The target is a DUF3558 domain-containing protein from Gammaproteobacteria. Its site spans a set of strands, a neighbouring helical region and several loops, with aromatic side chains interspersed among polar and charged ones.

Target sequence: MKRALATAMATALLSGAMGSAVFAAEPSLEINACELLTPAEITAAIGLPVDQGRRQDEGMSRDGQYSSTCFWTIEPGKAPDQTAPGRGRRFVILNAQRWPAGRDMAKKFLQAFHESADQGVIANQPVPRKFGDEALWWGDGLAVRKGDVSFGLSVFMPKRGEARTSALEEKLAPQILKRLDRKTAV

Starting design, a 70-residue minibinder: MSAKVTRTEIEEEPEGDRLKVTVTLETEDGRRRRYIAYMIRLDDGTYIPPFFRHPGVMVILYKRLMEEEE

Structure prediction before any mutation:
Amino acid sequence: MKRALATAMATALLSGAMGSAVFAAEPSLEINACELLTPAEITAAIGLPVDQGRRQDEGMSRDGQYSSTCFWTIEPGKAPDQTAPGRGRRFVILNAQRWPAGRDMAKKFLQAFHESADQGVIANQPVPRKFGDEALWWGDGLAVRKGDVSFGLSVFMPKRGEARTSALEEKLAPQILKRLDRKTAV
Amino acid sequence: MSAKVTRTEIEEEPEGDRLKVTVTLETEDGRRRRYIAYMIRLDDGTYIPPFFRHPGVMVILYKRLMEEEE
Repeated sequence: MKRALATAMATALLSGAMGSAVFAAEPSLEINACELLTPAEITAAIGLPVDQGRRQDEGMSRDGQYSSTCFWTIEPGKAPDQTAPGRGRRFVILNAQRWPAGRDMAKKFLQAFHESADQGVIANQPVPRKFGDEALWWGDGLAVRKGDVSFGLSVFMPKRGEARTSALEEKLAPQILKRLDRKTAV
Repeated sequence: MSAKVTRTEIEEEPEGDRLKVTVTLETEDGRRRRYIAYMIRLDDGTYIPPFFRHPGVMVILYKRLMEEEE
């Protein structure tokens, strides 16, 4: 009976291979939009104070994405100037969505801005910007995709006249992308 | 995808502390699509749009915050 030696060697090899696989973990789809920008960063970009931010997540959808929203009030506690455009409402809104990997759903979401323009719901075609893998300025906000993550950022601070630029959103987008890279690399 | 939206209807109905907003888009072929969103009420009585799955509906709701026609 010479089977004892073969059995012992097979057992030792299986133990080594299984140990390496145990450390792989699937990433969570949850994302917290309020962690992607700080009040200090927003203040530095816009020149005005903001509050600490208010998180309002939709959470997991039936389509499988996680959606998180954060709102910061600009100049909290100051009465709105009702003679100003938008009746003096001023805020920063960030929505971040993490989509199921490898299904191009974040890409389809950005393309839906173009489809909405084709349908006449958005007056003009979104203008491309150079952030992440794809970015669009739709007129009041910046939409950005990096892999299977998308975000929408708006500095809602309407001014009388032609203040229709993405300059403030573009100041903030690199920091959001930097934090997203840290989370997806883990 | 190329079918133009020829009519937009927005209906608002309070539901507790939320505002239910029904956006109906009618395309030139007569088809109608209805989207329901729940706006979030702030302490000062104003409403802000939540995230919404249809970017065009999100843009419509944002434009309503501005209360400008142009």

Every structure and outcome described here is a computational prediction, and no binding has been measured.

In the starting design, the binder's helix runs from P55, against target F109, A112 and F113, to M66, against target F156 and P158. Near the binder's N-terminus, V5 pairs its backbone with that of target Q119. Each new design is made from the working design, the best up to that point, and compared with it.

The first change is F51->Y, in a binder loop where the phenylalanine rests against target E58, N95, Q97 and F109 and hydrogen-bonds to E58 through its backbone. In the prediction, the mutant looks like an improvement, and it becomes the working design. The tyrosine lies among target I93, N95, W138, G152 and L153 and hydrogen-bonds to W138, while binder A3 and Y47 gain backbone hydrogen bonds to target Q119 and R89, respectively. The hydroxyl probably helps the ring settle in this new location by adding a polar anchor to its packing.

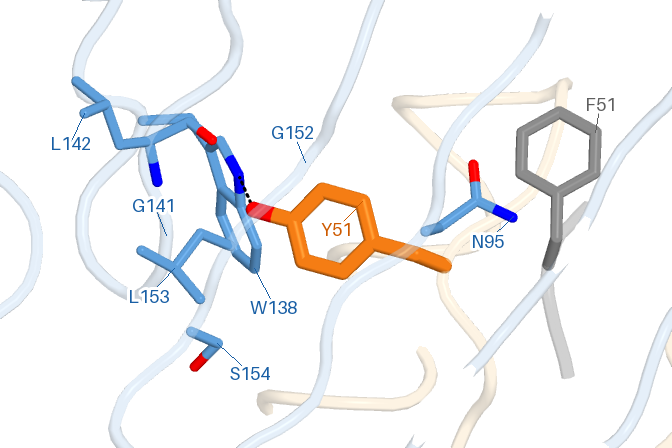
F51->Y near target N95, W138, G152 and L153, with the old side chain in gray, the new one in orange and target residues in blue. Each close-up shows one of several predicted models, with close polar atoms joined by dashes; the text counts only contacts that most of the models share.

Y51->T replaces that ring, and its contacts around target I93 and W138, with a short, branched side chain. Predicted binding suffers greatly, and Y51 stays. Threonine hydrogen-bonds to target E58 and touches T69 and N95, but no longer reaches W138. A hydroxyl alone seems insufficient without the length and surface of the ring.

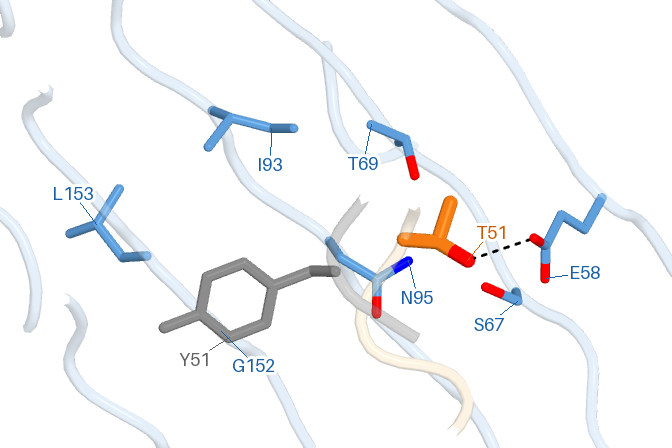
Y51->T among target E58, T69, I93 and N95.

R53->S shortens a loop arginine that, in the working design, only grazes target S61, D63, Q65, Q97 and F109. The change is predicted to be affinity-reducing and is dropped. Serine skims only target D63 and F109, and the hydrogen bonds from binder Y51 to target W138 and binder Y47 to target R89 disappear. Arginine may help position the loop despite its light contacts.

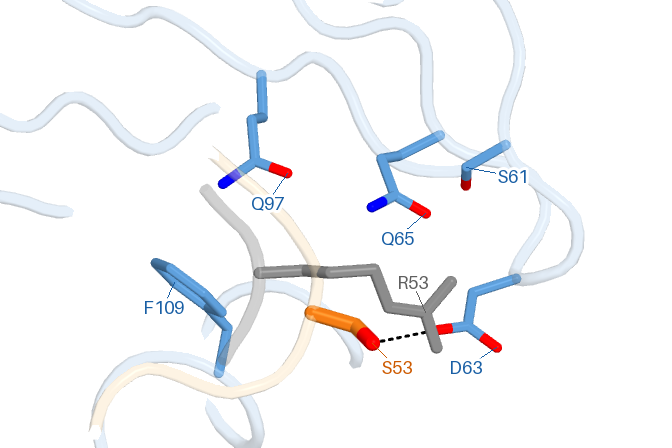
R53->S beside target S61, D63, Q65, Q97 and F109.

R53->F puts an aromatic ring next to the same, mostly polar, patch. With this change, the modelled binder may well hold the target less avidly, so R53 remains. Phenylalanine merely brushes target F109. Since neither a small polar residue nor a large nonpolar one substitutes, the position may favor a long, positive side chain near target D63.

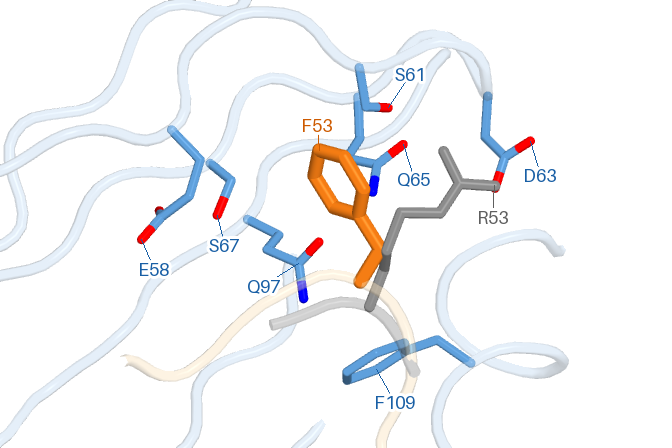
R53->F with target S61, D63, Q65 and F109.

F52->Y adds a hydroxyl to a loop residue in only marginal contact with target F109. For this variant, the computed strength of binding shrinks, and F52 is retained. The contact with F109 stays marginal, but binder Y51 loses its packing against target I93 and L153, which suggests that the cost comes from disturbing the adjacent residue.

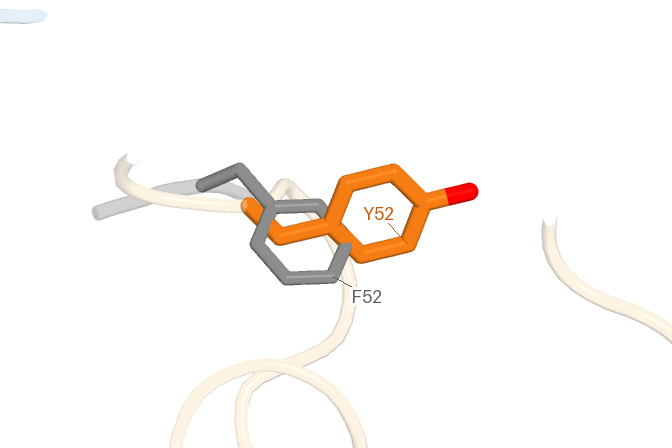
F52->Y, with no target residue close enough to be drawn.

L25->M alters a residue in the binder's second strand that has no persistent contact with the target. What it produces is weaker predicted binding, and it is set aside. Methionine just reaches target V121, while binder Y51 loses contact with target L153. These small differences do not clearly explain the result.

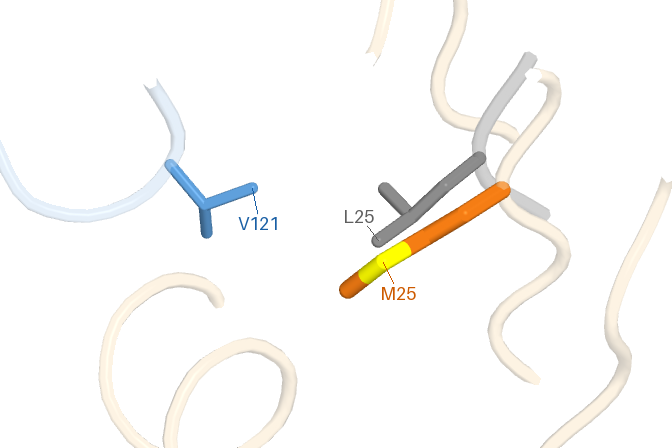
L25->M near target V121.

E70->Y replaces the binder's C-terminal glutamate, which forms a salt bridge with target R87. The mutant looks essentially equivalent in the prediction and is not adopted. Tyrosine hardly engages R87, but binder E68 now packs against it, perhaps offsetting the lost charge pair.

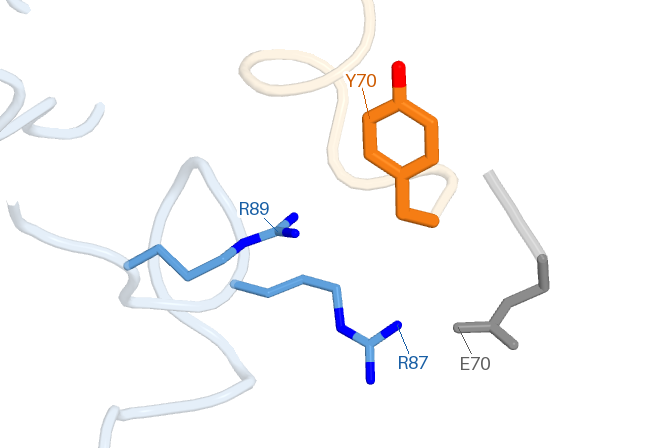
E70->Y near target R87 and R89, with the old binder laid onto the new pose.

R41->V changes a strand residue whose backbone hydrogen-bonds to target R54. Here modelled binding suffers, and R41 is kept. Valine preserves the backbone bond, and binder Y51 loses its packing against target L153. The local contacts offer no evident cause.

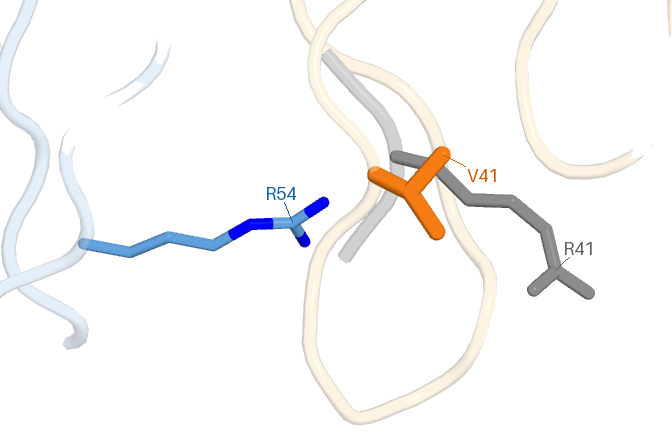
R41->V beside target R54.

M66->R/E69->A changes both the helix methionine lying against target F156 and P158 and a loop glutamate that skims target R87. The pair is predicted to be affinity-enhancing and joins Y51 in the working design. R66 keeps the methionine's contacts and adds a salt bridge to target D140 and a backbone hydrogen bond to target G86. A69 touches target T83 and bonds through its backbone to target R160, while binder E68 also pairs with the G86 backbone. Arginine plausibly suits a nonpolar patch bordered by an acid because it has an aliphatic stem and a charged tip, although the two changes share the credit.

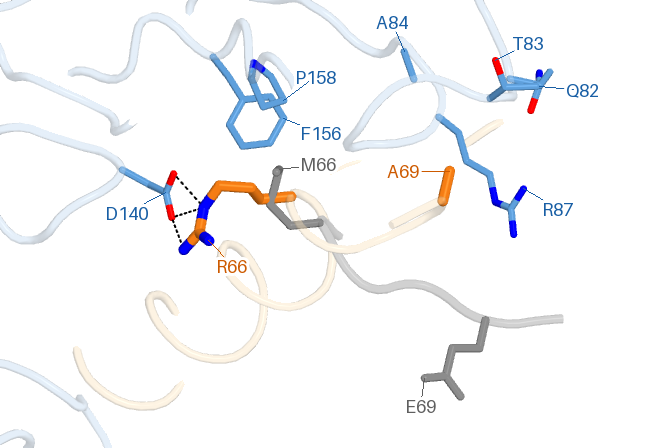
M66->R/E69->A among target T83, R87, D140, F156 and P158.

Y47->E/P55->M alters a strand tyrosine, backbone-bonded to target R89, and the proline seated on target F109, A112 and F113. With these changes, the binder is expected to bind less avidly, and neither is carried forward. E47 loses the hydrogen bond, M55 misses target A112, and binder A69 leaves target T83 and R160. Binder D43 also comes close to the like-charged target D51. Either substitution could be responsible.

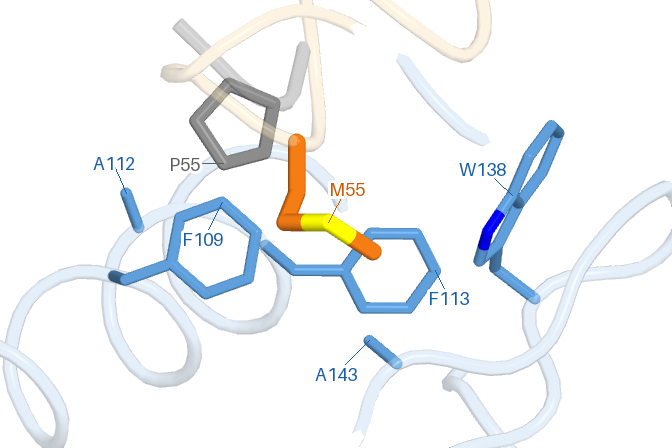
P55->M against target F109, A112 and F113.

V59->A trims a helix side chain that contacts target I122 and W138. For this variant, the predicted strength of binding persists, and the working design keeps valine. Alanine still touches both residues, so a smaller nonpolar group appears adequate. The bond from binder A69 to target R160 is lost without apparent cost.

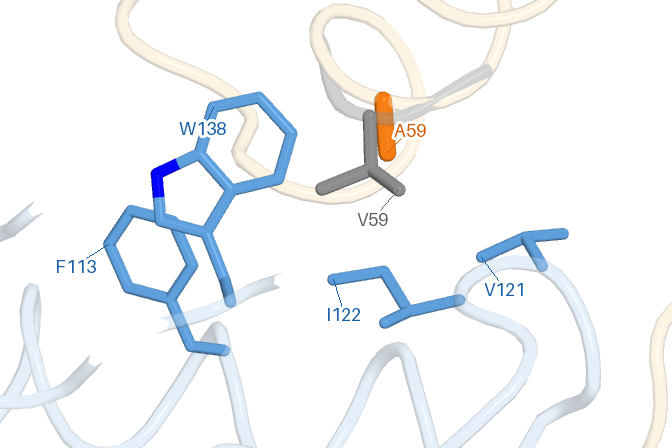
V59->A near target I122 and W138.

Y51->L/R66->M removes the tyrosine bonded to target W138 and the arginine paired with target D140. What the combination produces is much weaker computed binding, and it is discarded. Leucine only grazes target E58, and methionine retains just target F156. Losing two residues that each combine packing with a polar bond is the likely cause, though their shares cannot be separated.

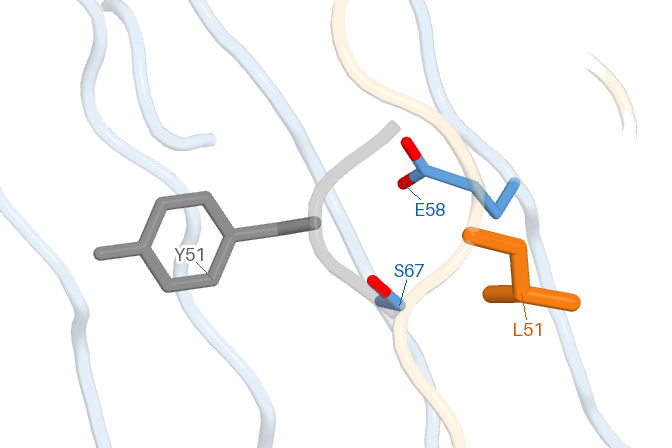
Y51->L near target E58 and S67, with the old binder laid onto the new pose.

I48->W/R53->T enlarges a strand residue resting on target F91 and shortens the arginine, which now lies against target S61 and Q65. In the model, this mutant looks like a large step backward and is not kept. Tryptophan contacts target R54, Q56, T69 and F71, while threonine scarcely meets target F109. Binder I40, R41 and L42 lose their respective contacts with target F71, R54 and R89. The indole may displace that strand, but the earlier changes at position 53 suggest that losing arginine also contributes.

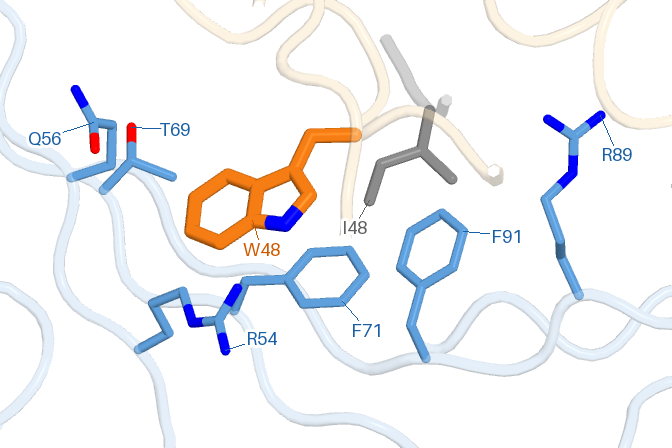
I48->W among target R54, Q56, T69, F71 and F91.

F52->H places a smaller, more polar ring at the loop position that brushes target F109. Predicted binding is essentially unaffected, and F52 stays. Histidine makes the same faint contact, while binder Y51 trades its hydrogen bond to target W138 for one to the backbone of target L153. The tyrosine can apparently use either partner.

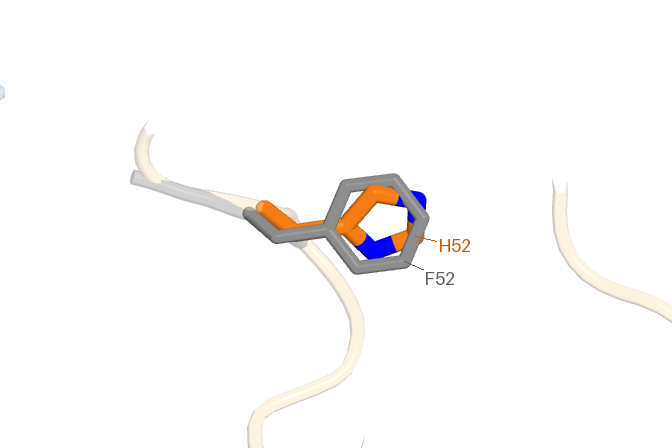
F52->H, with no target residue near enough to appear.

S2->K lengthens and charges a residue near the binder's N-terminus that touches target Q119. The change is computed to be affinity-neutral and is not taken up. Lysine touches the same glutamine and gains no salt bridge, suggesting that this contact depends little on the side chain.

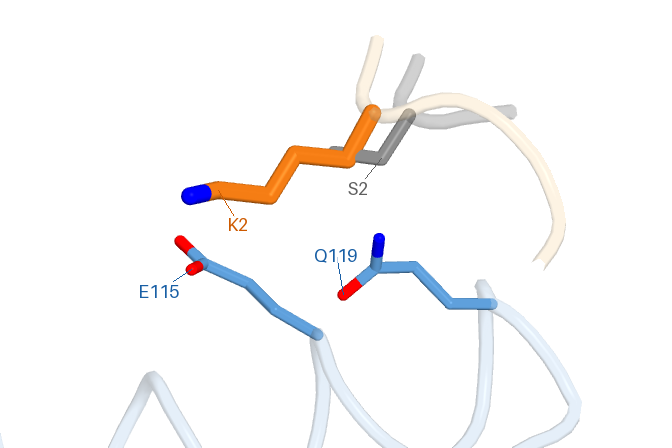
S2->K near target E115 and Q119.

L65->P changes a helix leucine nestled against target R89, F91 and F156. With proline, the binder is predicted to bind far less avidly, and leucine remains. P65 makes no lasting target contact, and binder A3, Y47 and R66 lose their backbone hydrogen bonds to the target. Proline lacks the amide hydrogen needed within a helix, so it probably distorts this segment as well as removing nonpolar packing.

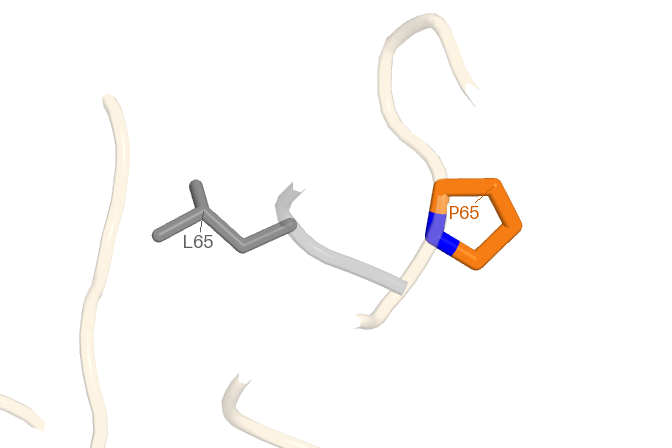
L65->P, with the old binder laid onto the new pose and no target residue close enough to be drawn.

Y47->L/P49->A replaces the tyrosine whose backbone bonds to target R89 and a loop proline lightly touching target I93. For this variant, the modelled strength of binding shrinks sharply, and both changes are dropped. L47 makes no stable contact, A49 still grazes target I93, and the binder shifts on the target, with R41 losing its bond to target R54 and Y62 its packing against target F91. One or both original residues may hold this stretch of backbone in shape.

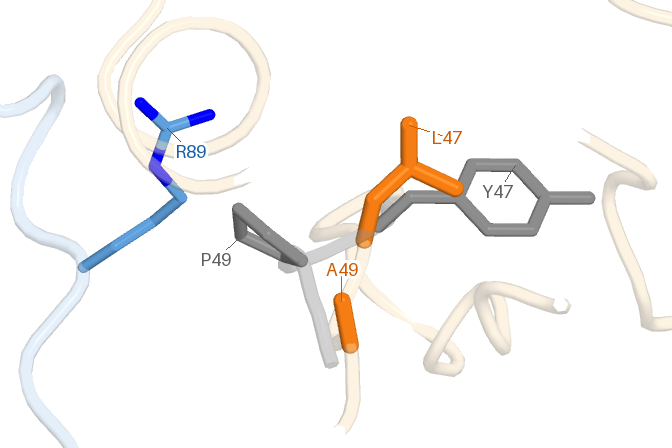
Y47->L/P49->A near target R89.

L65->I swaps the leucine against target R89, F91 and F156 for its isomer. What this produces is practically unaltered predicted binding, and L65 is retained. Isoleucine keeps the same partners, although binder L42 loses contact with target R89. An aliphatic side chain of this size seems sufficient, whichever way it branches.

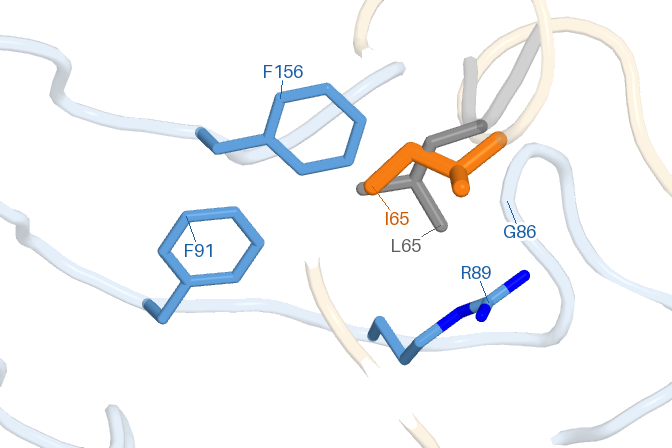
L65->I against target R89, F91 and F156.

The best design overall carries F51->Y/M66->R/E69->A. It is predicted to bind far better than the starting design, and its interface is modelled with confidence.

Final sequence: MSAKVTRTEIEEEPEGDRLKVTVTLETEDGRRRRYIAYMIRLDDGTYIPPYFRHPGVMVILYKRLREEAE

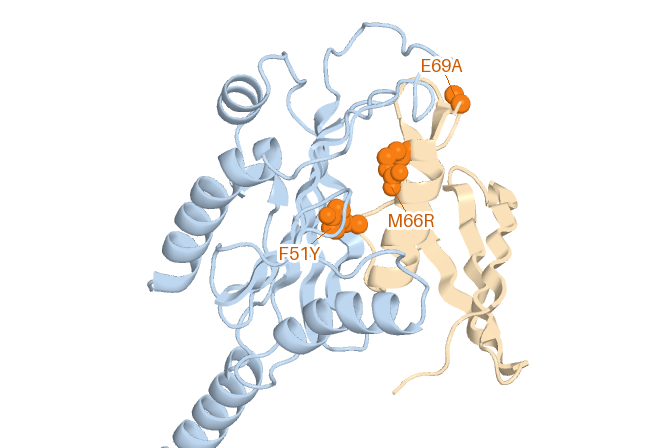
The final complex, with the target in pale blue, the binder in pale orange and the side chains that differ from the start as orange spheres.

Against this target, the predictions favor side chains that combine packing with a polar bond. Binder position 51 does best with tyrosine, set among target I93, N95, W138 and G152. Arginine at 66, introduced together with alanine at 69, covers target F156 and P158 while pairing with D140. Position 65 calls for leucine or isoleucine against target F91 and F156, and position 53 prefers arginine beside the polar patch around target Q65. Binder P55, M58, V59 and Y62 cover the target's aromatic surface, supported by backbone hydrogen bonds to target R54, G86, R89 and Q119.

The models tolerate lysine at binder position 2, histidine at 52, alanine at 59 and tyrosine at 70, without gain. They disfavor removing the ring at 51, adding a hydroxyl to F52, replacing R53 and placing proline at 65, as well as the paired changes involving positions 47 to 49. They also advise caution at binder L25 and R41, where substitutions reduce predicted binding even though the original side chains contribute little direct contact.